# Designing a minibinder for structural protein P5

The target is structural protein P5 from Prevotella sp. tf2-5.

Target sequence: MSTKKQARGLRNNNPLNIIKSKSQIWLGETNLGGETHFCQFSSMQYGFRAALKLLRTYYTKYGCITIRQIICRWAPETENQVEAYIKTVCRITQMGADVPLPPMKTETKIVWCELVLAMASVECGLSADDRDTLRYSVAKGWNMLF

Starting binder sequence: MKKTKADKIDDQFISWYLFLLFVDDPPDDPNTISKKAQITKAIKEEFKKFKKENGRDLKYSEKLKIALEVLKEQFPEENKKKQ

Here is the predicted structure of the unmutated complex.
């Protein structure tokens, strides 16, 4: 019998590995299971919704309007790790790291859905086929937030 | 005939754009399938026209602008779905 190993973020329905907050519970966040550090969501669309809401906060309140600015805040690791993250996201999205992103609204939904899915690919080690299976959840997460 | 890397990237953009536009519609509805095919063809023709006139591939922002214009000008009912 073969054993399939799934990334922690996928097991948690938390594709961006959002860390638990002591002061706030996300929509769709569950207290079930043994996860003590990362949020766990009841379904993948809630995990993407939470990620998109954080990106909205980054954009509107913290001046993170480029891929580089977003990833530097999202993943404050070594310079080499952050740079590798940025390069992978830019390759997947075909967007420039230092080009200002448009505001999050209906006409720009594709930009933000693509970005958060690319970030999930880095966080969870997703293939192109894995990304395709998650497109519905990303779209529904957006629609829950907007 | 083999697609270039740029053609594959454009096809991916169009596929994603149409997926988002029709995410709430039944995927096996013949009218949805037909409309997706019509919009795809219209966007591809505009991308081809751009490349011919400008001698280069499109930037992401240019693909988005063209897709929005095609929807607004040629597919007004689908454009209303997103407002």
């Amino acid at each position: 019998m073969s054993t399939k190993k799934q990334a922690r973020g996928l097991r948690n329905n938390n594709p961006l590995n959002i860390i638990k907050s002591k002061s706030q519970i996300w929509l769709g966040e569950t207290n079930l299971g043994g996860e003590t550090h990362f949020c766990q969501f009841s379904s993948m669309q809630y995990g993407f919704r939470a990620a998109l809401k954080l990106l909205r906060t980054y954009y509107t309140k913290y001046g993170c309007i480029t891929i580089r600015q977003i990833i530097c805040r999202w993943a404050p690791e070594t310079e080499n790790q952050v740079e590798a993250y940025i390069k992978t996201v830019c390759r997947i999205t075909q967007m420039g790291a230092d080009v200002p992103l448009p505001p999050m609204k209906t006409e720009t939904k594709i930009v933000w859905c693509e970005l958060v899915l690319a970030m999930a690919s880095v966080e969870c080690g997703l293939s192109a086929d894995d990304r395709d299976t998650l497109r519905y959840s990303v779209a529904k997460g957006w629609n829950m937030l907007f | 005939m083999k697609k270039t890397k740029a053609d594959k990237i454009d096809d991916q953009f169009i596929s994603w754009y149409l997926f988002l536009l029709f995410v709430d519609d039944p995927p096996d509805d013949p009218n949805t399938i037909s409309k997706k095919a019509q919009i795809t063809k219209a966007i591809k023709e505009e991308f081809k026209k751009f490349k011919k006139e400008n001698g280069r591939d499109l930037k992401y922002s240019e693909k988005l602008k063209i897709a929005l214009e095609v929807l607004k000008e040629q597919f007004p009912e689908e454009n209303k779905k997103k407002q």

All structures and binding changes described here are computational predictions, not experimental observations.

## 1. Y60V

Does Y60V reduce how well the binder holds onto the target? Yes, the predicted hold is far weaker than that of the parent, meaning the best design so far, here the starting sequence.

In the parent, Y60 on the binder's third helix rests against target M95 and V111. With valine, the binder cannot be placed reliably on the target. Valine is hydrophobic but probably too short to reach this greasy pair.

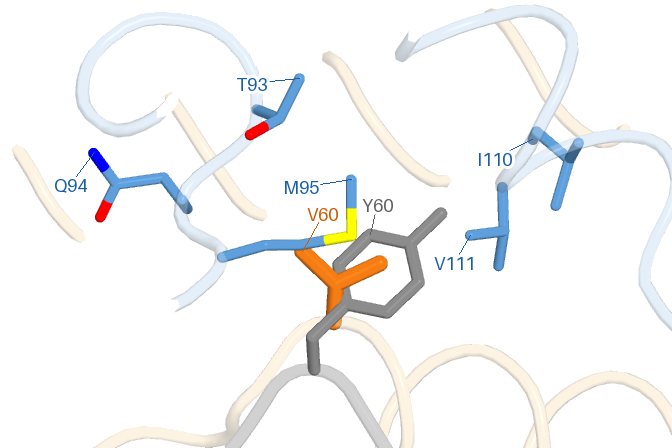
Y60V near target T93, Q94, M95, I110 and V111, with the old side chain gray, the new one orange and target residues blue. In every panel, a dashed line is a polar contact in that particular model; the text goes by what most predictions agree on, which may be fewer bonds.

## 2. Y60S

Does Y60S hurt or help binding? It hurts predicted binding badly.

Serine keeps a hydroxyl but gives up the ring that meets target M95 and V111, and no dependable complex emerges. Since small polar and small hydrophobic residues both fare poorly, the size of the ring is probably what counts. Y60 stays.

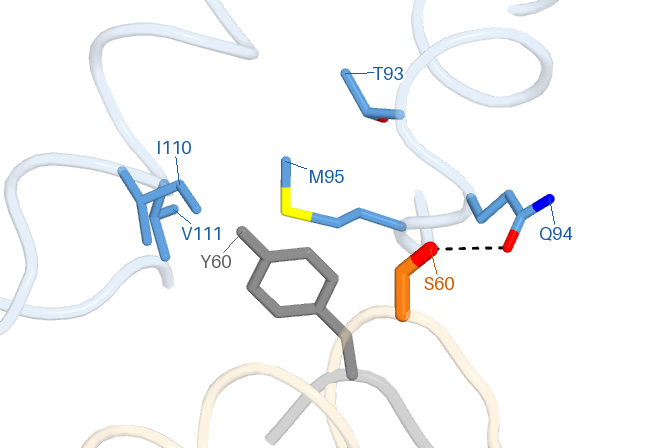
Y60S with target T93, Q94, M95, I110 and V111.

## 3. V23A

Can you tell whether V23A improves or worsens binding? It worsens it greatly in the prediction.

Binder V23 lies in the loop after the first helix, touching target Y136 and A139. Alanine leaves the binding arrangement uncertain, perhaps because losing two methyl groups removes too much of that nonpolar contact. The parent keeps V23.

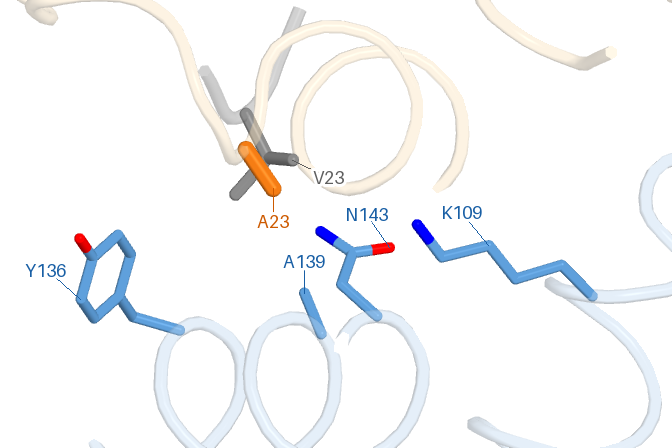
V23A with target K109, Y136, A139 and N143.

## 4. Y17F

Would ordering Y17F give you a better binder than the parent? No, it is predicted to be a much worse one.

Y17, on the binder's first helix, lies against target I110. Phenylalanine removes only the hydroxyl, yet the variant has no convincing position on the target. The contact does not explain so large a loss, and the mutation is set aside.

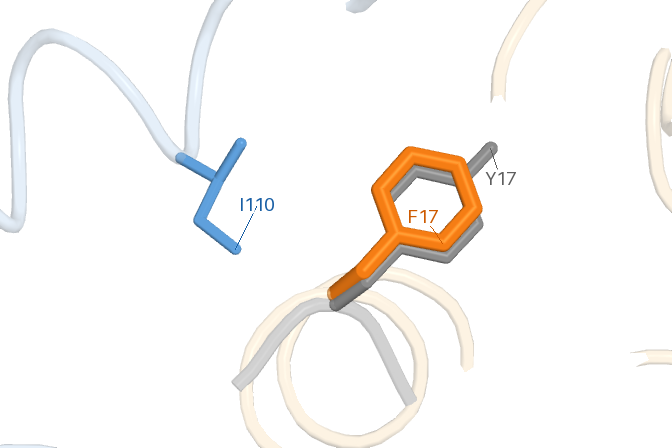
Y17F beside target I110.

## 5. F13M

Imagine a binder that differs from the parent only by F13M. How would its affinity compare? Its predicted affinity is far lower.

Binder F13 sits one helical turn from Y17 and also meets target I110. With methionine, the modelled complex becomes unreliable. A flexible chain may cover the isoleucine less well than a flat, rigid ring, and F13 is retained.

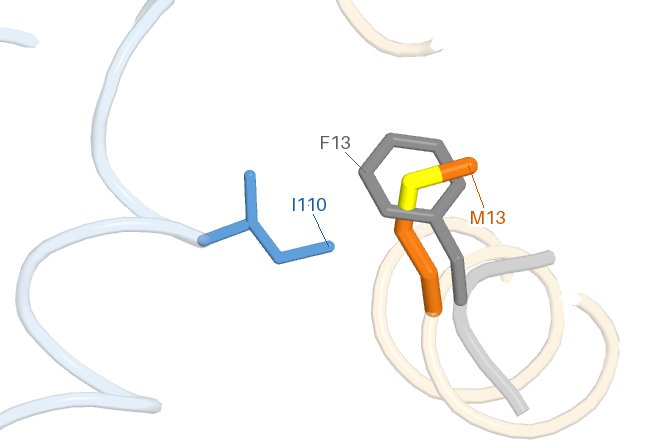
F13M laid onto the parent's pose, beside target I110.

## 6. W16L

Would W16L tighten or loosen the grip on the target? It loosens the predicted grip sharply.

From the first helix, binder W16 contacts target I110, C113, E114 and R135, and forms a hydrogen bond with E114. The leucine variant finds no clear way to dock. Leucine is smaller and its side chain cannot donate a hydrogen bond, which may suit this partly charged patch poorly. The parent is unchanged.

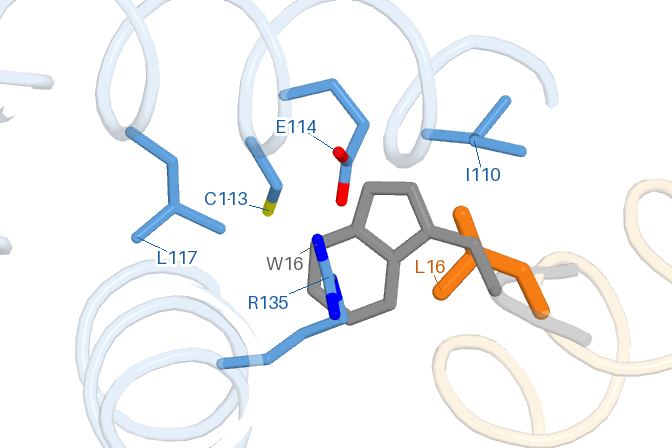
W16L with target I110, C113, E114, L117 and R135.

## 7. K82R

Does K82R weaken the binder's hold? No, the predicted hold becomes much firmer, and this variant is the new parent.

K82, on the binder's fourth helix, leans on target T106, whereas arginine keeps the positive charge but only grazes that residue. Elsewhere, binder L20 gains contact with target C113, and binder Y17 eases away from target I110. The local contact does not explain the gain, which may reflect a small shift in how the binder sits.

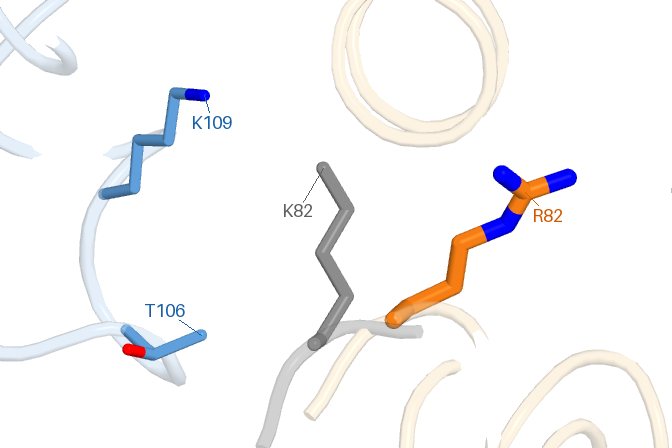
K82R with target T106 and K109.

## 8. Y17S

Would you say Y17S hurts or helps binding? It is predicted to hurt severely.

Binder Y17 now only brushes target I110, yet serine leaves no trustworthy complex. So faint a contact cannot account for this. The ring may instead support the binder's own structure, and serine is also a poor helix former. Y17 stays.

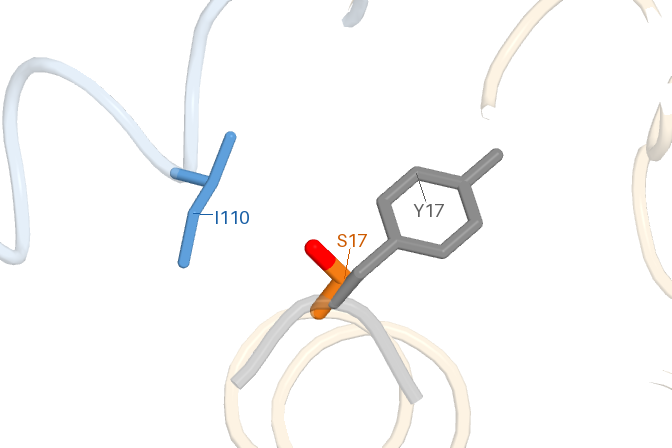
Y17S beside target I110.

## 9. V23Y

Does V23Y improve or worsen binding? It makes computed binding far worse.

A large ring replaces the compact binder side chain that fits against target Y136 and A139, and the binder's placement becomes doubtful. Taken with V23A, this suggests a site that needs about the bulk of valine, which is kept.

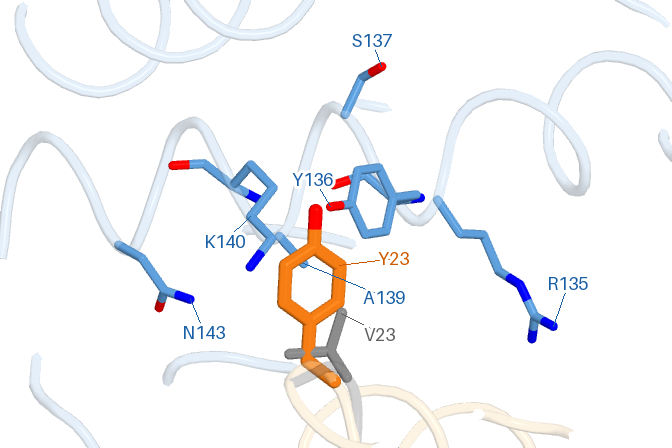
V23Y laid onto the parent's pose, with target R135, Y136, S137, A139, K140 and N143.

## 10. D24E

Would choosing D24E get you a better binder? No, the prediction is for a far worse one.

D24, in the binder's loop, forms a salt bridge with target K140. Glutamate has the same charge, but no well-defined complex results. Its extra methylene may misplace that charge or disturb the loop, so matching the charge alone appears insufficient. The parent keeps D24.

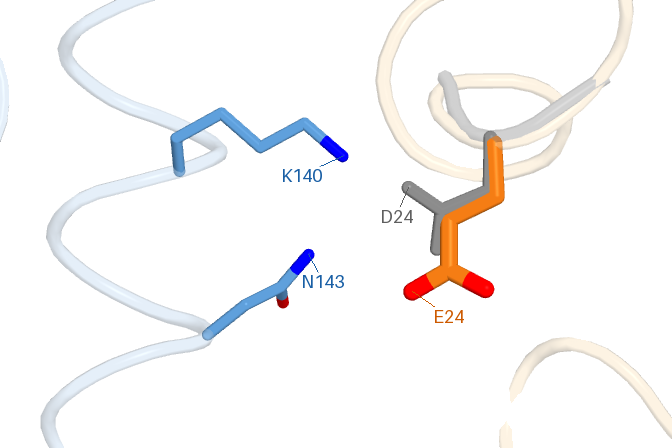
D24E laid onto the parent's pose, with target K140 and N143.

## 11. Y17M

Picture the parent with Y17M as its only change. How would the affinity compare? It is expected to be much lower.

Methionine is hydrophobic and comfortable in helices, yet when it replaces the tyrosine that skims target I110, the binder has no reliable placement. Poor helix formation therefore cannot explain both this result and Y17S. Tyrosine's shape may matter in a way the contacts do not reveal, and it remains.

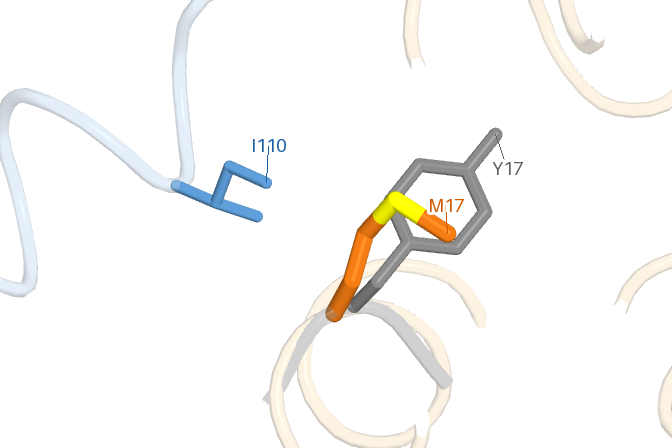
Y17M beside target I110.

## 12. L20Y

Would L20Y tighten or loosen the grip? It tightens the modelled grip, and joins K82R in the parent.

On the first helix, binder L20 touches target K109, I110, C113 and A139. Tyrosine keeps these contacts, reaches target E114 and R135, and forms a hydrogen bond with E114. Meanwhile, binder W16 loses contact with target C113, and binder Y60 loses a hydrogen bond it had with E114 in the previous parent. The trade probably pays because a ring tipped with a hydroxyl suits both the nonpolar and charged parts of this patch.

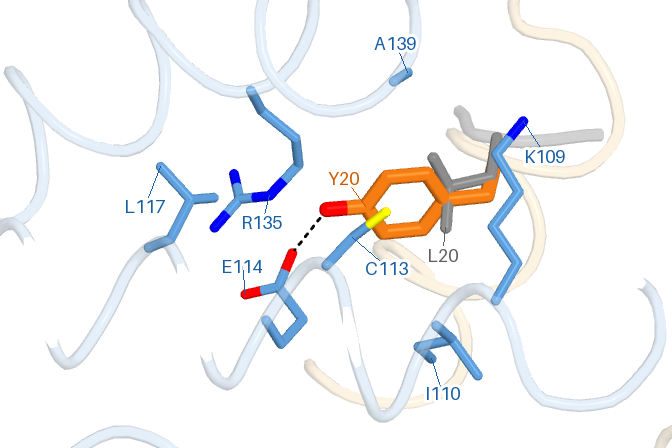
L20Y with target K109, I110, C113, E114, L117, R135 and A139.

## 13. F19I

Does F19I reduce the hold on the target? Yes, the predicted hold drops steeply, so F19 stays.

Isoleucine at this first-helix position still meets target R135 and Y136, as phenylalanine does, and binder Y20 gains a backbone hydrogen bond with target K109. However, binder W16 loses contact with target I110, and binder V23 with target Y136. Swapping a flat ring for a beta-branched side chain may shift the helix at its neighbors' expense.

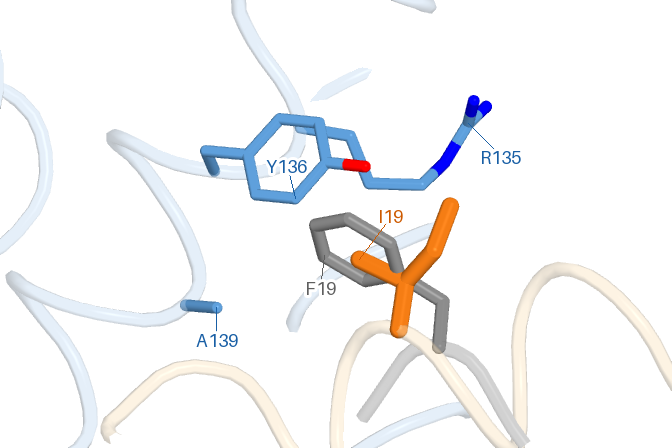
F19I with target R135, Y136 and A139.

## 14. W16Q

Does W16Q hurt or help binding? It helps predicted binding, and is carried forward with L20Y and K82R.

In this parent, binder W16 touches target I110, E114 and R135 but no longer has its hydrogen bond to E114. Glutamine gives up R135, keeps the other contacts and restores that bond. Together with W16L, tried on an earlier parent, this suggests that a well-placed polar group matters more here than hydrophobic bulk.

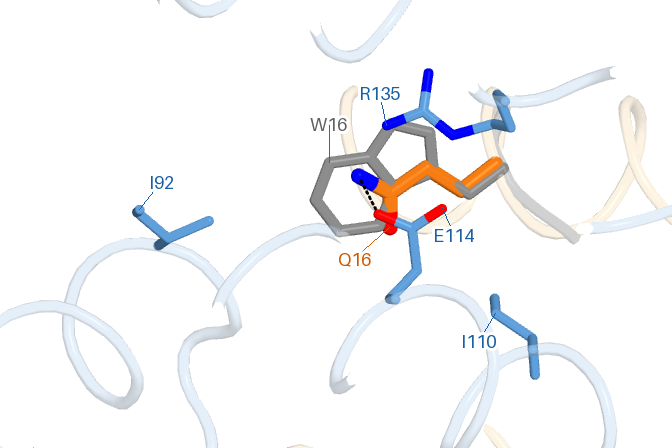
W16Q with target I92, I110, E114 and R135.

## 15. Q16H

Can you tell whether Q16H improves or worsens binding? Neither; it looks neutral in the prediction, and the parent keeps Q16.

Like glutamine, histidine contacts target I110 and E114 and forms a hydrogen bond with E114. It also touches and hydrogen bonds to target R135, with no evident benefit. The shared bond to E114 may be the useful one, while the added bond may only replace one made with water.

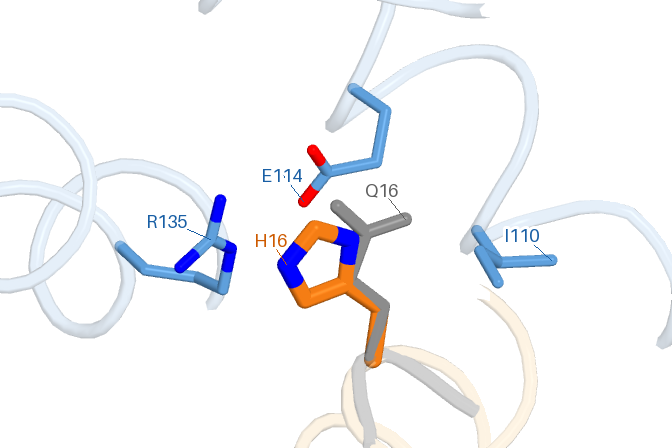
Q16H with target I110, E114 and R135.

## 16. Y17F

Would ordering Y17F on the current parent give you a better binder? No, it is predicted to be about equivalent, so Y17 stays.

Both rings make only glancing contact with target I110, and the hydroxyl appears dispensable. The same mutation is very costly in trial 4. The mutations adopted since may make the interface more tolerant, a reminder that an outcome depends on the parent.

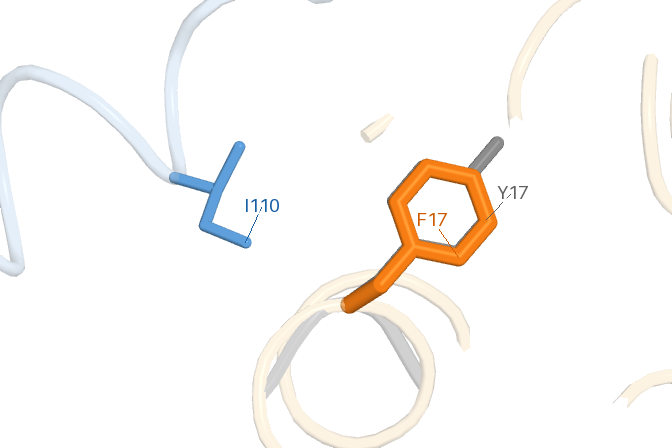
Y17F beside target I110.

## What this target wants from a binder

The best design carries W16Q, L20Y and K82R. It is predicted to bind far better than the start, and its interface is modelled with confidence.

Its sequence is: MKKTKADKIDDQFISQYLFYLFVDDPPDDPNTISKKAQITKAIKEEFKKFKKENGRDLKYSEKLKIALEVLKEQFPEENKKRQ

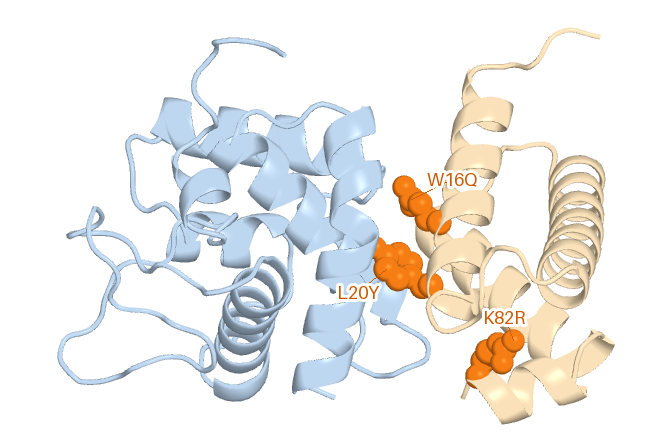
The whole final complex, with the target pale blue, the binder pale orange and the side chains that differ from the start as orange spheres.

The predictions favor a first helix that combines aromatic rings with hydrogen bond donors. Binder F13 covers target I110, binder F19 lies against target R135 and Y136, and binder Y20 bridges those two patches while bonding to target E114. At binder position 16, glutamine or histidine offers E114 another partner.

Around this core, they favor a medium-sized valine at binder position 23, against target Y136 and A139, and a large ring at 60, against target M95 and V111. Binder I9 and L68 touch target Q94 and E107 respectively, but no trial varies them. Arginine is preferred at 82 and an aromatic ring at 17, most safely tyrosine, although neither makes much contact. Aspartate is favored over glutamate at 24, though its salt bridge is not among the best design's main contacts.

The predictions argue against shrinking binder position 60, resizing 23, putting leucine at 16, or removing the rings at 13, 17 and 19. Most of these mutations are tried on only one parent, so their cost may differ on another.